Client: How does a small helical binder grip a surface that mixes aromatic rings, polar groups and acidic side chains across strands and loops? The target is a DUF551 domain-containing protein from Enterobacterales.

Target sequence: MGKVTFVVEFEDGKEPAVNGHTEILGGRLCRVAWLDVIALDDEGSCNCVHDCLPPGNQQVLLFDANGEGWIIGWRSLWYGPGQVETGEWEWSFQIEGMTDLDITHWAPIPEGPEEL

Starting 75-residue minibinder: SRERRRIRAIADELYELAEGLPEEEREDLRAFIEFNEKLENAVMMRQNVKNYLKVLPEESPAYAAIKAYLERLAQ

A model of the two together, with the target as the first chain:
Amino acid sequence: MGKVTFVVEFEDGKEPAVNGHTEILGGRLCRVAWLDVIALDDEGSCNCVHDCLPPGNQQVLLFDANGEGWIIGWRSLWYGPGQVETGEWEWSFQIEGMTDLDITHWAPIPEGPEEL
Amino acid sequence: SRERRRIRAIADELYELAEGLPEEEREDLRAFIEFNEKLENAVMMRQNVKNYLKVLPEESPAYAAIKAYLERLAQ
């Protein structure tokens, strides 16, 4: 049994009423959201570092365009004595010794498997 | 946990280095260690130590001590 996701645009106020008996292209409508969940997922899962930097010293997924793909790392802020931020920073990685990386995007690390 | 033990080992070594420093540098380094213990990530803590070295004057006692520590880790 396969499922397909559609995003359909209607004029405001012209949205059709739907319920558990609604069919789309001969299929059963089994889930409805009143927003574009595909666009939300795309925007919420990947950030260009030129548009937005991750919070400092917080583990995130970093994307290396030079071949490593998604790897664990962080924006490492430089602190001096008295925990004074210098404004300087660099990319740091959980696996040490990585070189020749080109970090272009970041995303938050998903929460681990936990009870809901 | 394994990570807490790694952090504790780093912290203990750095606290010992701090004991040999002039008072102001000792207190600054101790506060830095306490901050890093809360991060619960040993790789991150080591990187923060490397960055701390970068902002110290090269002639300071803390610079010499931390540089020697980092060189021992690289062996």
């Amino acid at each position: 049994m396969g499922k397909v996701t559609f995003v359909v645009e209607f004029e405001d106020g012209k949205e059709p009423a739907v319920n558990g008996h609604t069919e789309i292209l001969g299929g059963r409508l089994c889930r409805v959201a009143w927003l574009d969940v595909i666009a939300l997922d795309d925007e919420g899962s990947c950030n260009c570092v030129h548009d937005c930097l991750p919070p400092g010293n917080q583990q995130v997924l970093l994307f290396d365009a030079n071949g490593e793909g998604w790897i664990i790392g962080w924006r490492s802020l430089w602190y001096g004595p008295g925990q004074v931020e210098t404004g300087e920073w660099e990319w740091s990685f959980q696996i040490e010794g990585m070189t020749d990386l080109d970090i272009t995007h970041w995303a938050p690390i998903p929460e681990g498997p936990e009870e809901l | 946990s394994r990570e807490r033990r790694r952090i504790r080992a780093i912290a203990d070594e750095l606290y010992e280095l701090a004991e040999g420093l002039p008072e102001e540098e000792r207190e600054d380094l101790r506060a830095f260690i306490e901050f890093n213990e809360k991060l619960e990530n040993a790789v991150m803590m080591r990187q923060n130590v490397k960055n701390y070295l970068k902002v110290l004057p090269e002639e300071s006692p803390a610079y010499a001590a931390i540089k020697a520590y980092l060189e021992r880790l690289a062996q």

Consultant: It must cover nonpolar surface while giving buried polar groups partners in place of water. Every structure and binding outcome here is computed, with nothing measured. All mutations are in the binder, and they carry forward only if they beat the running best.

Client: Is the F32T, N41D variant worse at binding than the starting design?

Consultant: Yes, it is predicted to be far worse, with no reliable bound structure. The binder's loop residue Asn41 originally hydrogen-bonds to target Gln94, while Phe32 in its helix 2 only grazes target Gln83. Aspartate's side chain cannot donate a hydrogen bond, which may matter, but either mutation could be responsible.

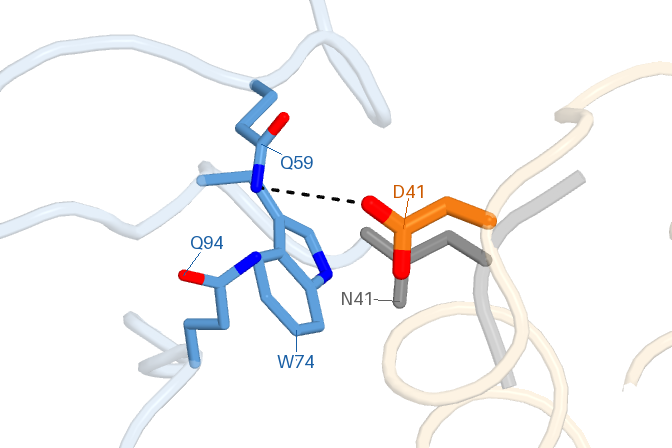
N41D near target Gln59, Trp74 and Gln94, with the old side chain gray, the new one orange and target residues blue. The close-ups each come from a single predicted structure, whose polar contacts are dashed; a bond that most other predictions lack is treated as absent in the text.

Client: For Q47N with N48L, which direction does binding move?

Consultant: Downward, in the prediction. In binder helix 3, Gln47 hydrogen-bonds to target Glu90 and rests against target Ser92, whereas Asn48 makes little contact. The variant's placement is uncertain, but a shorter amide may not reach those partners.

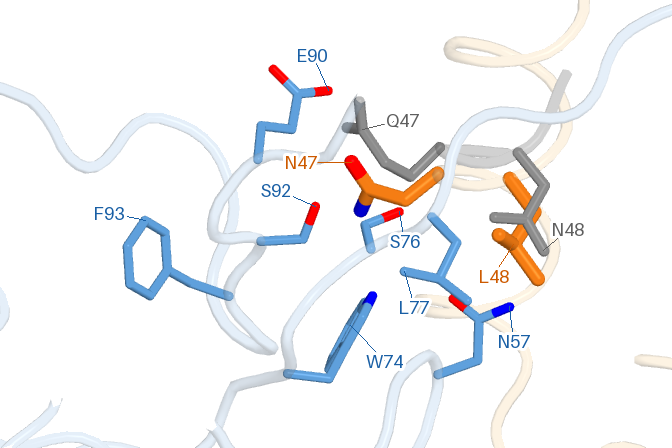
Q47N and N48L near target Asn57, Ser76, Glu90 and Ser92.

Client: What happens if we go with F32I and K54E?

Consultant: Predicted binding gets much weaker, and no dependable complex emerges. Binder Lys54 lies against target Trp78 and forms a salt bridge with target Glu90. Glutamate plausibly turns that attraction into repulsion.

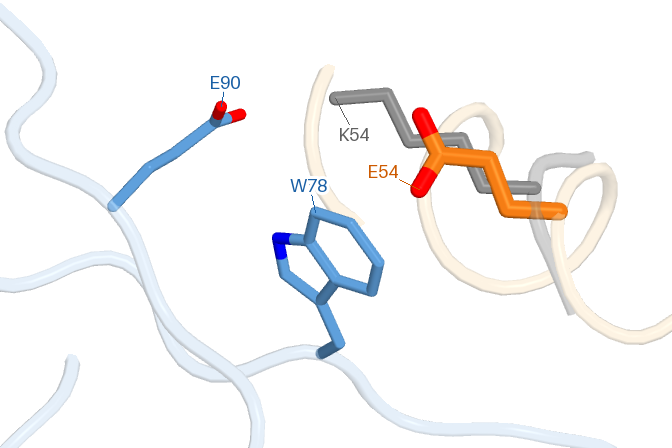
K54E laid onto the earlier design's pose, beside target Trp78 and Glu90.

Client: Does A31E with M44W tend to improve or spoil binding?

Consultant: It is expected to spoil it badly. Binder Ala31 has a backbone hydrogen bond with target Gln83, and binder Met44 nestles against target Asn57 and Trp74. A rigid tryptophan may not fit where flexible methionine does, though the variant's structure is too uncertain to tell.

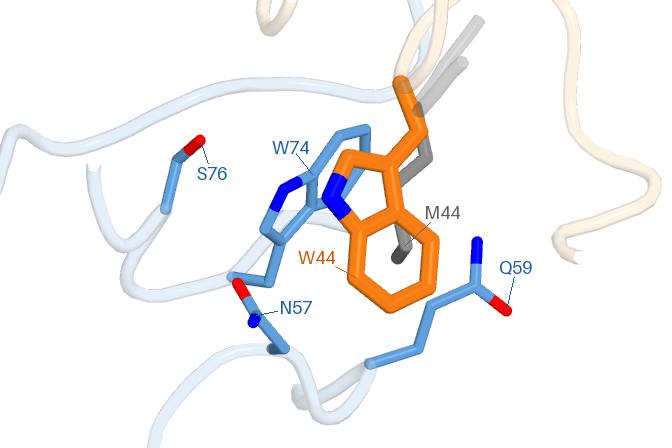
M44W beside target Asn57, Gln59 and Trp74.

Client: Is the V43N, N51L variant worse than the running best?

Consultant: Yes, it is modelled as worse. Binder Val43 fits against target Trp74, Gln94 and Glu96, while asparagine only brushes the first two. Binder Leu51 touches target Trp78 and Glu90 but lacks Asn51's hydrogen bonds to target Ser76 and Trp78. Other contacts shift too, apparently without compensating.

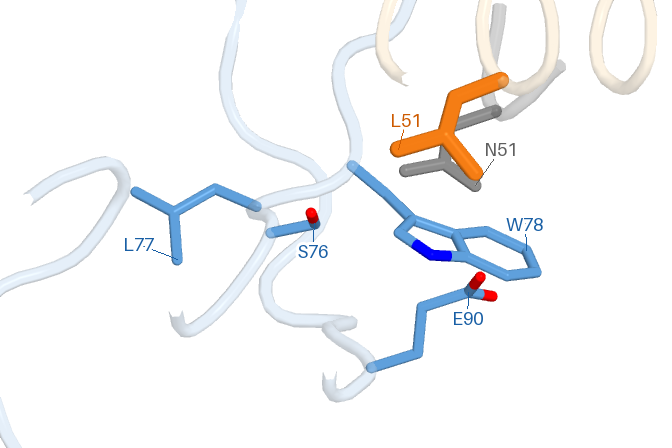
N51L beside target Ser76, Trp78 and Glu90.

Client: Which way does binding go with D28K and F32L?

Consultant: Computed binding goes down. Asp28 in binder helix 2 sits against target Pro81. Reversing its charge or removing the ring of binder Phe32 could disturb that helix, but without a trustworthy new structure the cause stays open.

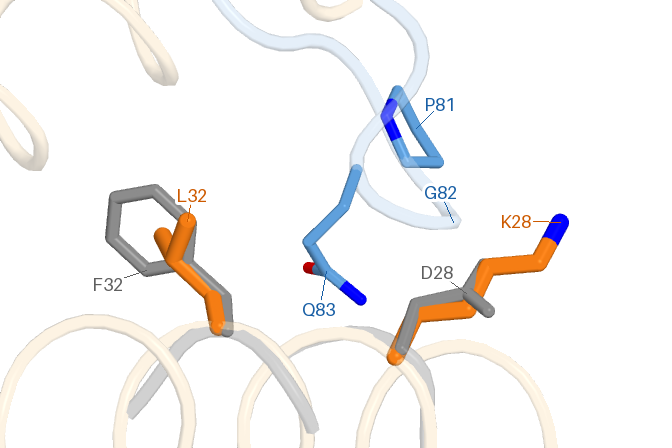
D28K and F32L near target Pro81, Gly82 and Gln83.

Client: What happens with M44L and R46K?

Consultant: Binding is predicted to weaken sharply, leaving no clear docking arrangement. Binder Arg46 forms a salt bridge with target Glu96, and lysine keeps the charge with different reach and geometry. Branched leucine may likewise fit target Asn57 and Trp74 less well than methionine.

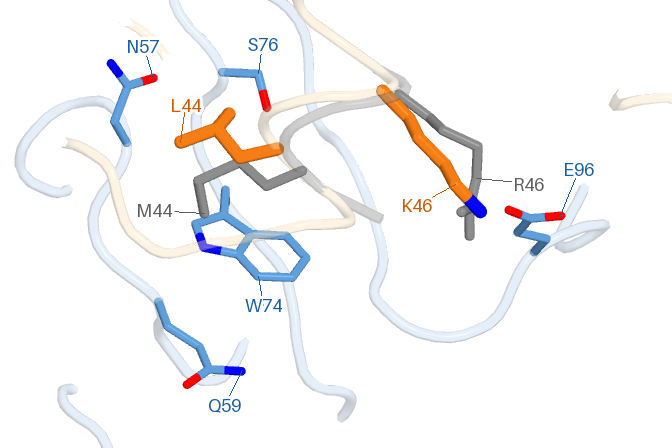
M44L and R46K near target Asn57, Trp74 and Glu96.

Client: Would F32M with N41T improve binding or spoil it?

Consultant: It is predicted to spoil it. The variant cannot be placed with confidence, but threonine, although polar, may not reproduce the hydrogen bond from binder Asn41 to target Gln94.

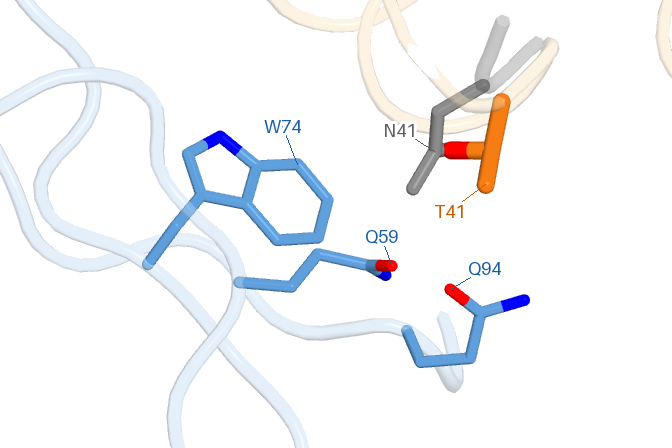
N41T near target Gln59, Trp74 and Gln94.

Client: Does the Q47K, N51S variant bind worse than the running best?

Consultant: Yes, far worse by prediction, with no settled pose. The binder's two original amides hydrogen-bond to target Glu90, Ser76 and Trp78. Lysine could in principle pair with the acid, but serine may be too short to complete the network.

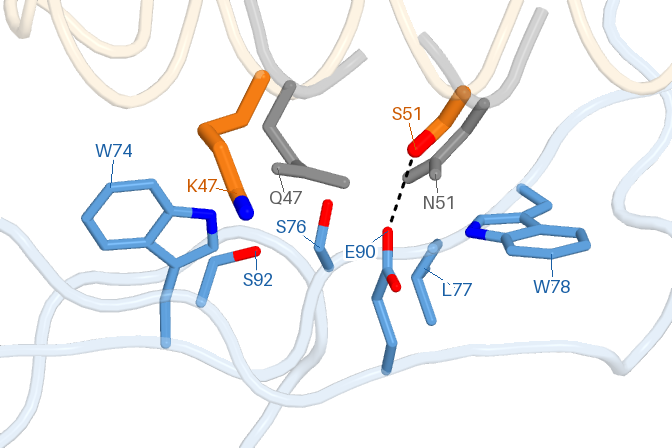
Q47K and N51S near target Ser76, Trp78, Glu90 and Ser92.

Client: For N41T with V43A, what is the direction of any change?

Consultant: Downward: modelled binding deteriorates. Binder Thr41 loses the hydrogen bond to target Gln94 and only skims target Gln59, while binder Ala43 hardly reaches target Trp74 and Gln94. A new contact between binder Met44 and target Gln59 seems insufficient to offset this.

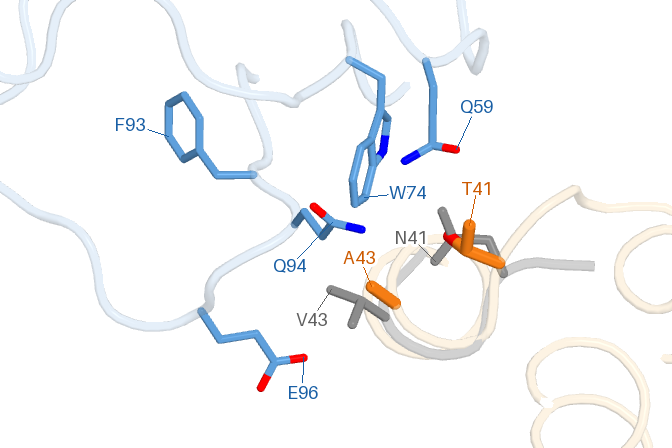
V43A and N41T near target Gln59, Trp74, Gln94 and Glu96.

Client: What do F35K and Y52H do to binding?

Consultant: It gets much weaker in the prediction. Binder Phe35 leans on target Tyr79, and binder Tyr52 covers target Gly80 and Pro81. Large aromatic rings suit such surfaces, so more polar replacements probably pack poorly, although their positions are uncertain.

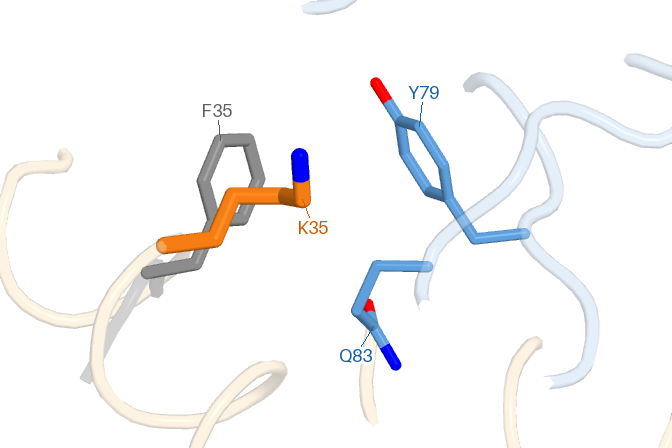
F35K beside target Tyr79 and Gln83.

Client: Does F32W with V43E tend to help or harm?

Consultant: It is expected to harm binding. Binder Trp32, despite its size, still only grazes target Gln83. Binder Glu43 keeps contact with target Trp74 and Gln94 but brings negative charge close to target Glu96, which loses its salt bridge to binder Arg46. Repulsion is a likely contributor.

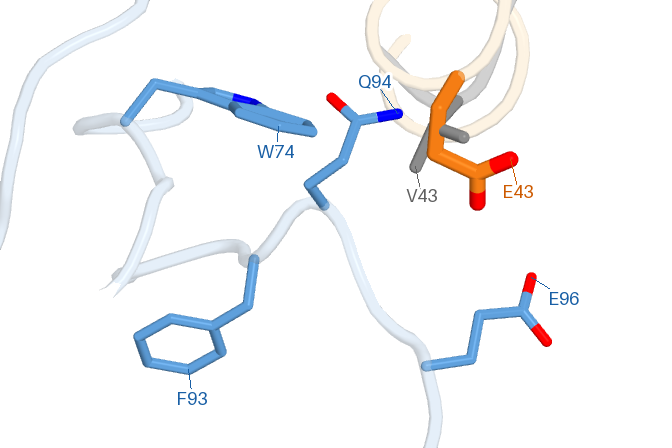
V43E beside target Trp74, Gln94 and Glu96.

Client: Is the A31Q, R46Y variant worse than the running best?

Consultant: Yes, its computed binding is worse, and its pose is unreliable. Tyrosine cannot replace binder Arg46's salt bridge to target Glu96. What binder Gln31 contributes near target Gln83 is unresolved.

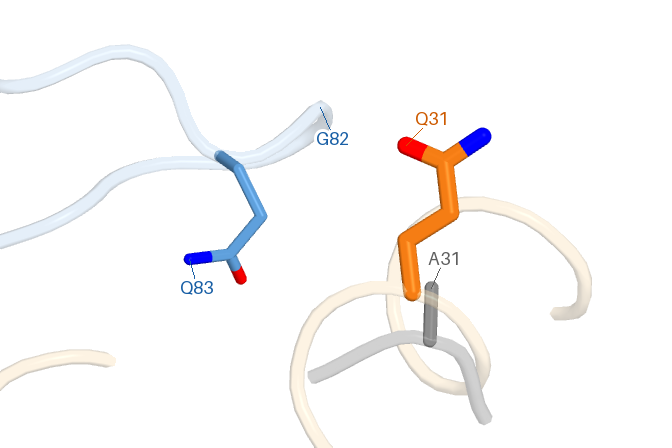
A31Q beside target Gly82 and Gln83.

Client: In which direction do Y52A and L56M take binding?

Consultant: Steeply downward, by prediction. Binder Tyr52 and the binder's loop residue Leu56 both press against target Pro81. No convincing complex remains, but removing the ring probably uncovers much of that proline. The starting design is still the running best.

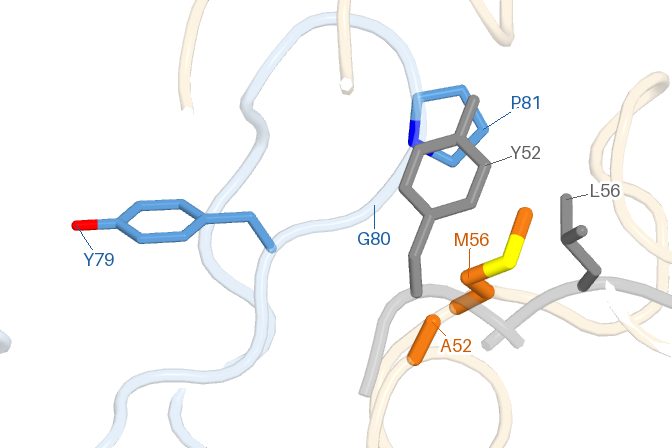
Y52A and L56M laid onto the earlier design's pose, near target Tyr79, Gly80 and Pro81.

Client: What happens if we go with A31M and K67E?

Consultant: Predicted binding improves, and both mutations carry forward. Where alanine had a backbone hydrogen bond, binder Met31 lies against target Gly82 and Gln83, perhaps because its flexible, nonpolar chain can follow that surface. Binder Met44 also gains contact with target Gln59, and binder Val55 with target Tyr79. Position 67 in binder helix 4 has no lasting target contact before or after, but an indirect contribution cannot be excluded.

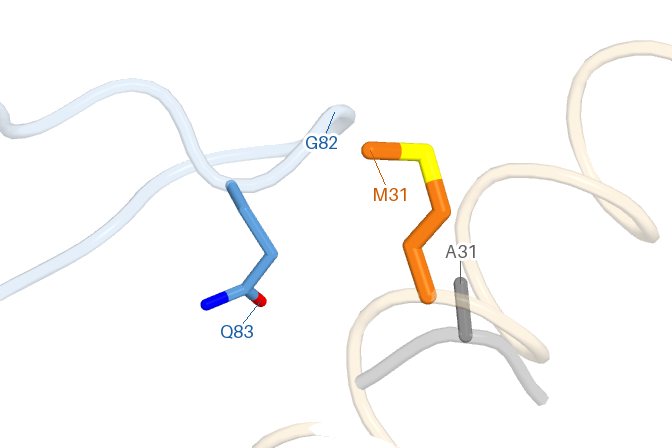
A31M beside target Gly82 and Gln83.

Client: On this new running best, does F32M with N41T improve or spoil binding?

Consultant: It is predicted to spoil it severely, so neither is kept. Binder Met32 settles against target Gln83 and binder Asn48 gains a hydrogen bond to target Ser76, but binder Thr41 lacks the bond to target Gln94. Binder Phe35 also leaves target Gln83, and binder Tyr52 leaves target Gly80 and Pro81. The losses apparently dominate.

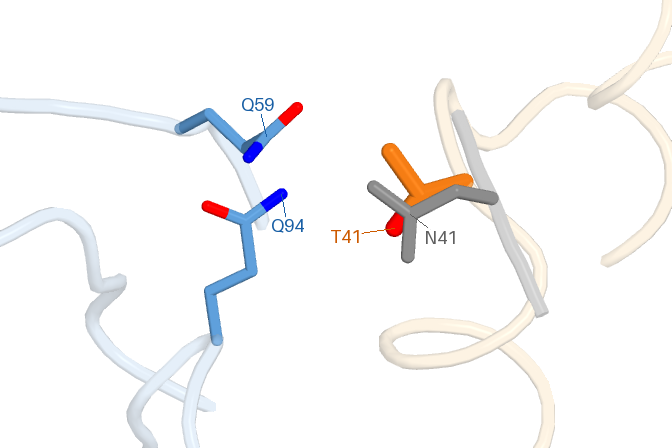
N41T near target Gln59 and Gln94.

Client: Is the R5E, F32M variant worse than the running best?

Consultant: No, it is predicted to be better, and both mutations are kept. The contacts do not explain why. Position 5 in binder helix 1 has no stable target contact either way, and binder Met32, like phenylalanine, only brushes target Gln83. Binder Met31 even loses its packing against target Gln83, as does binder Val55 against target Tyr79. The result does make N41T the likelier cause of the setbacks it shared with F32M.

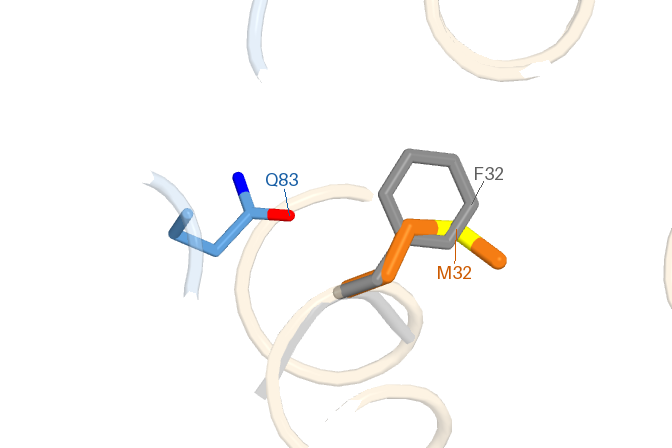
F32M beside target Gln83.

Client: For N41L with M44V, which way does binding move?

Consultant: Far downward in the prediction, with no credible pose, so both are dropped. Leucine cannot make binder Asn41's side-chain hydrogen bond to target Gln94, and valine is probably too short to span target Asn57, Gln59 and Trp74 as binder Met44 does.

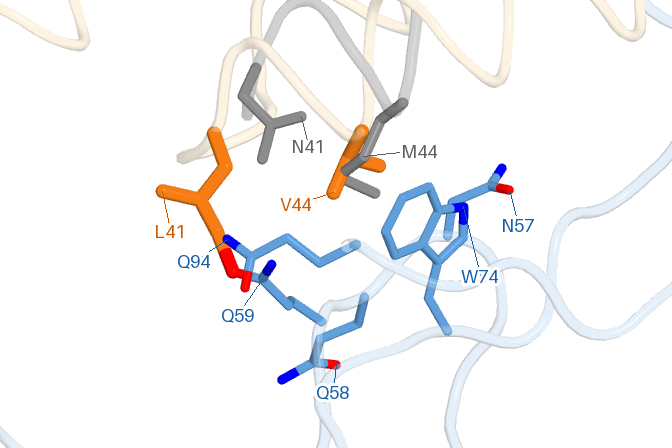
M44V and N41L near target Asn57, Gln59, Trp74 and Gln94.

Client: Which design is best overall?

Consultant: The one carrying R5E, A31M, F32M and K67E. It is predicted to bind far better than the start, and its interface is modelled with confidence.

Final sequence: SRERERIRAIADELYELAEGLPEEEREDLRMMIEFNEKLENAVMMRQNVKNYLKVLPEESPAYAAIEAYLERLAQ

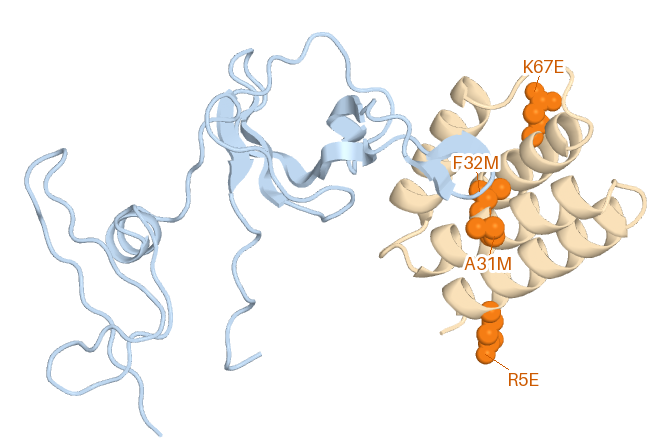
The final complex, with the target pale blue, the binder pale orange and side chains that differ from the start as orange spheres.

Client: What does this target want from a binder?

Consultant: The predictions favor a helix 3 that matches the site's mixed chemistry. The binder's nonpolar Val43 and Met44 cover target Trp74, and its amides Gln47 and Asn51 hydrogen-bond to target Glu90 and Ser76. Positive charges meet the acids, with binder Arg46 and Lys50 at target Glu96 and binder Lys54 at target Glu90. In the preceding loop, the favored residue is Asn41, bonded to target Gln94.

Around target Tyr79 to Gln83, they favor close packing by the binder's aromatic Phe35 and Tyr52 and nonpolar Met31, Val55 and Leu56, with its Asp28 hydrogen-bonding to the backbone of target Gly82.

They disfavor acids facing the target's glutamates, shortened or replaced amides in the hydrogen-bond network, reshaped side chains at binder positions 43 and 44, and loss of the rings at binder positions 35 and 52. Because the mutations come in pairs, each single-position preference remains an inference.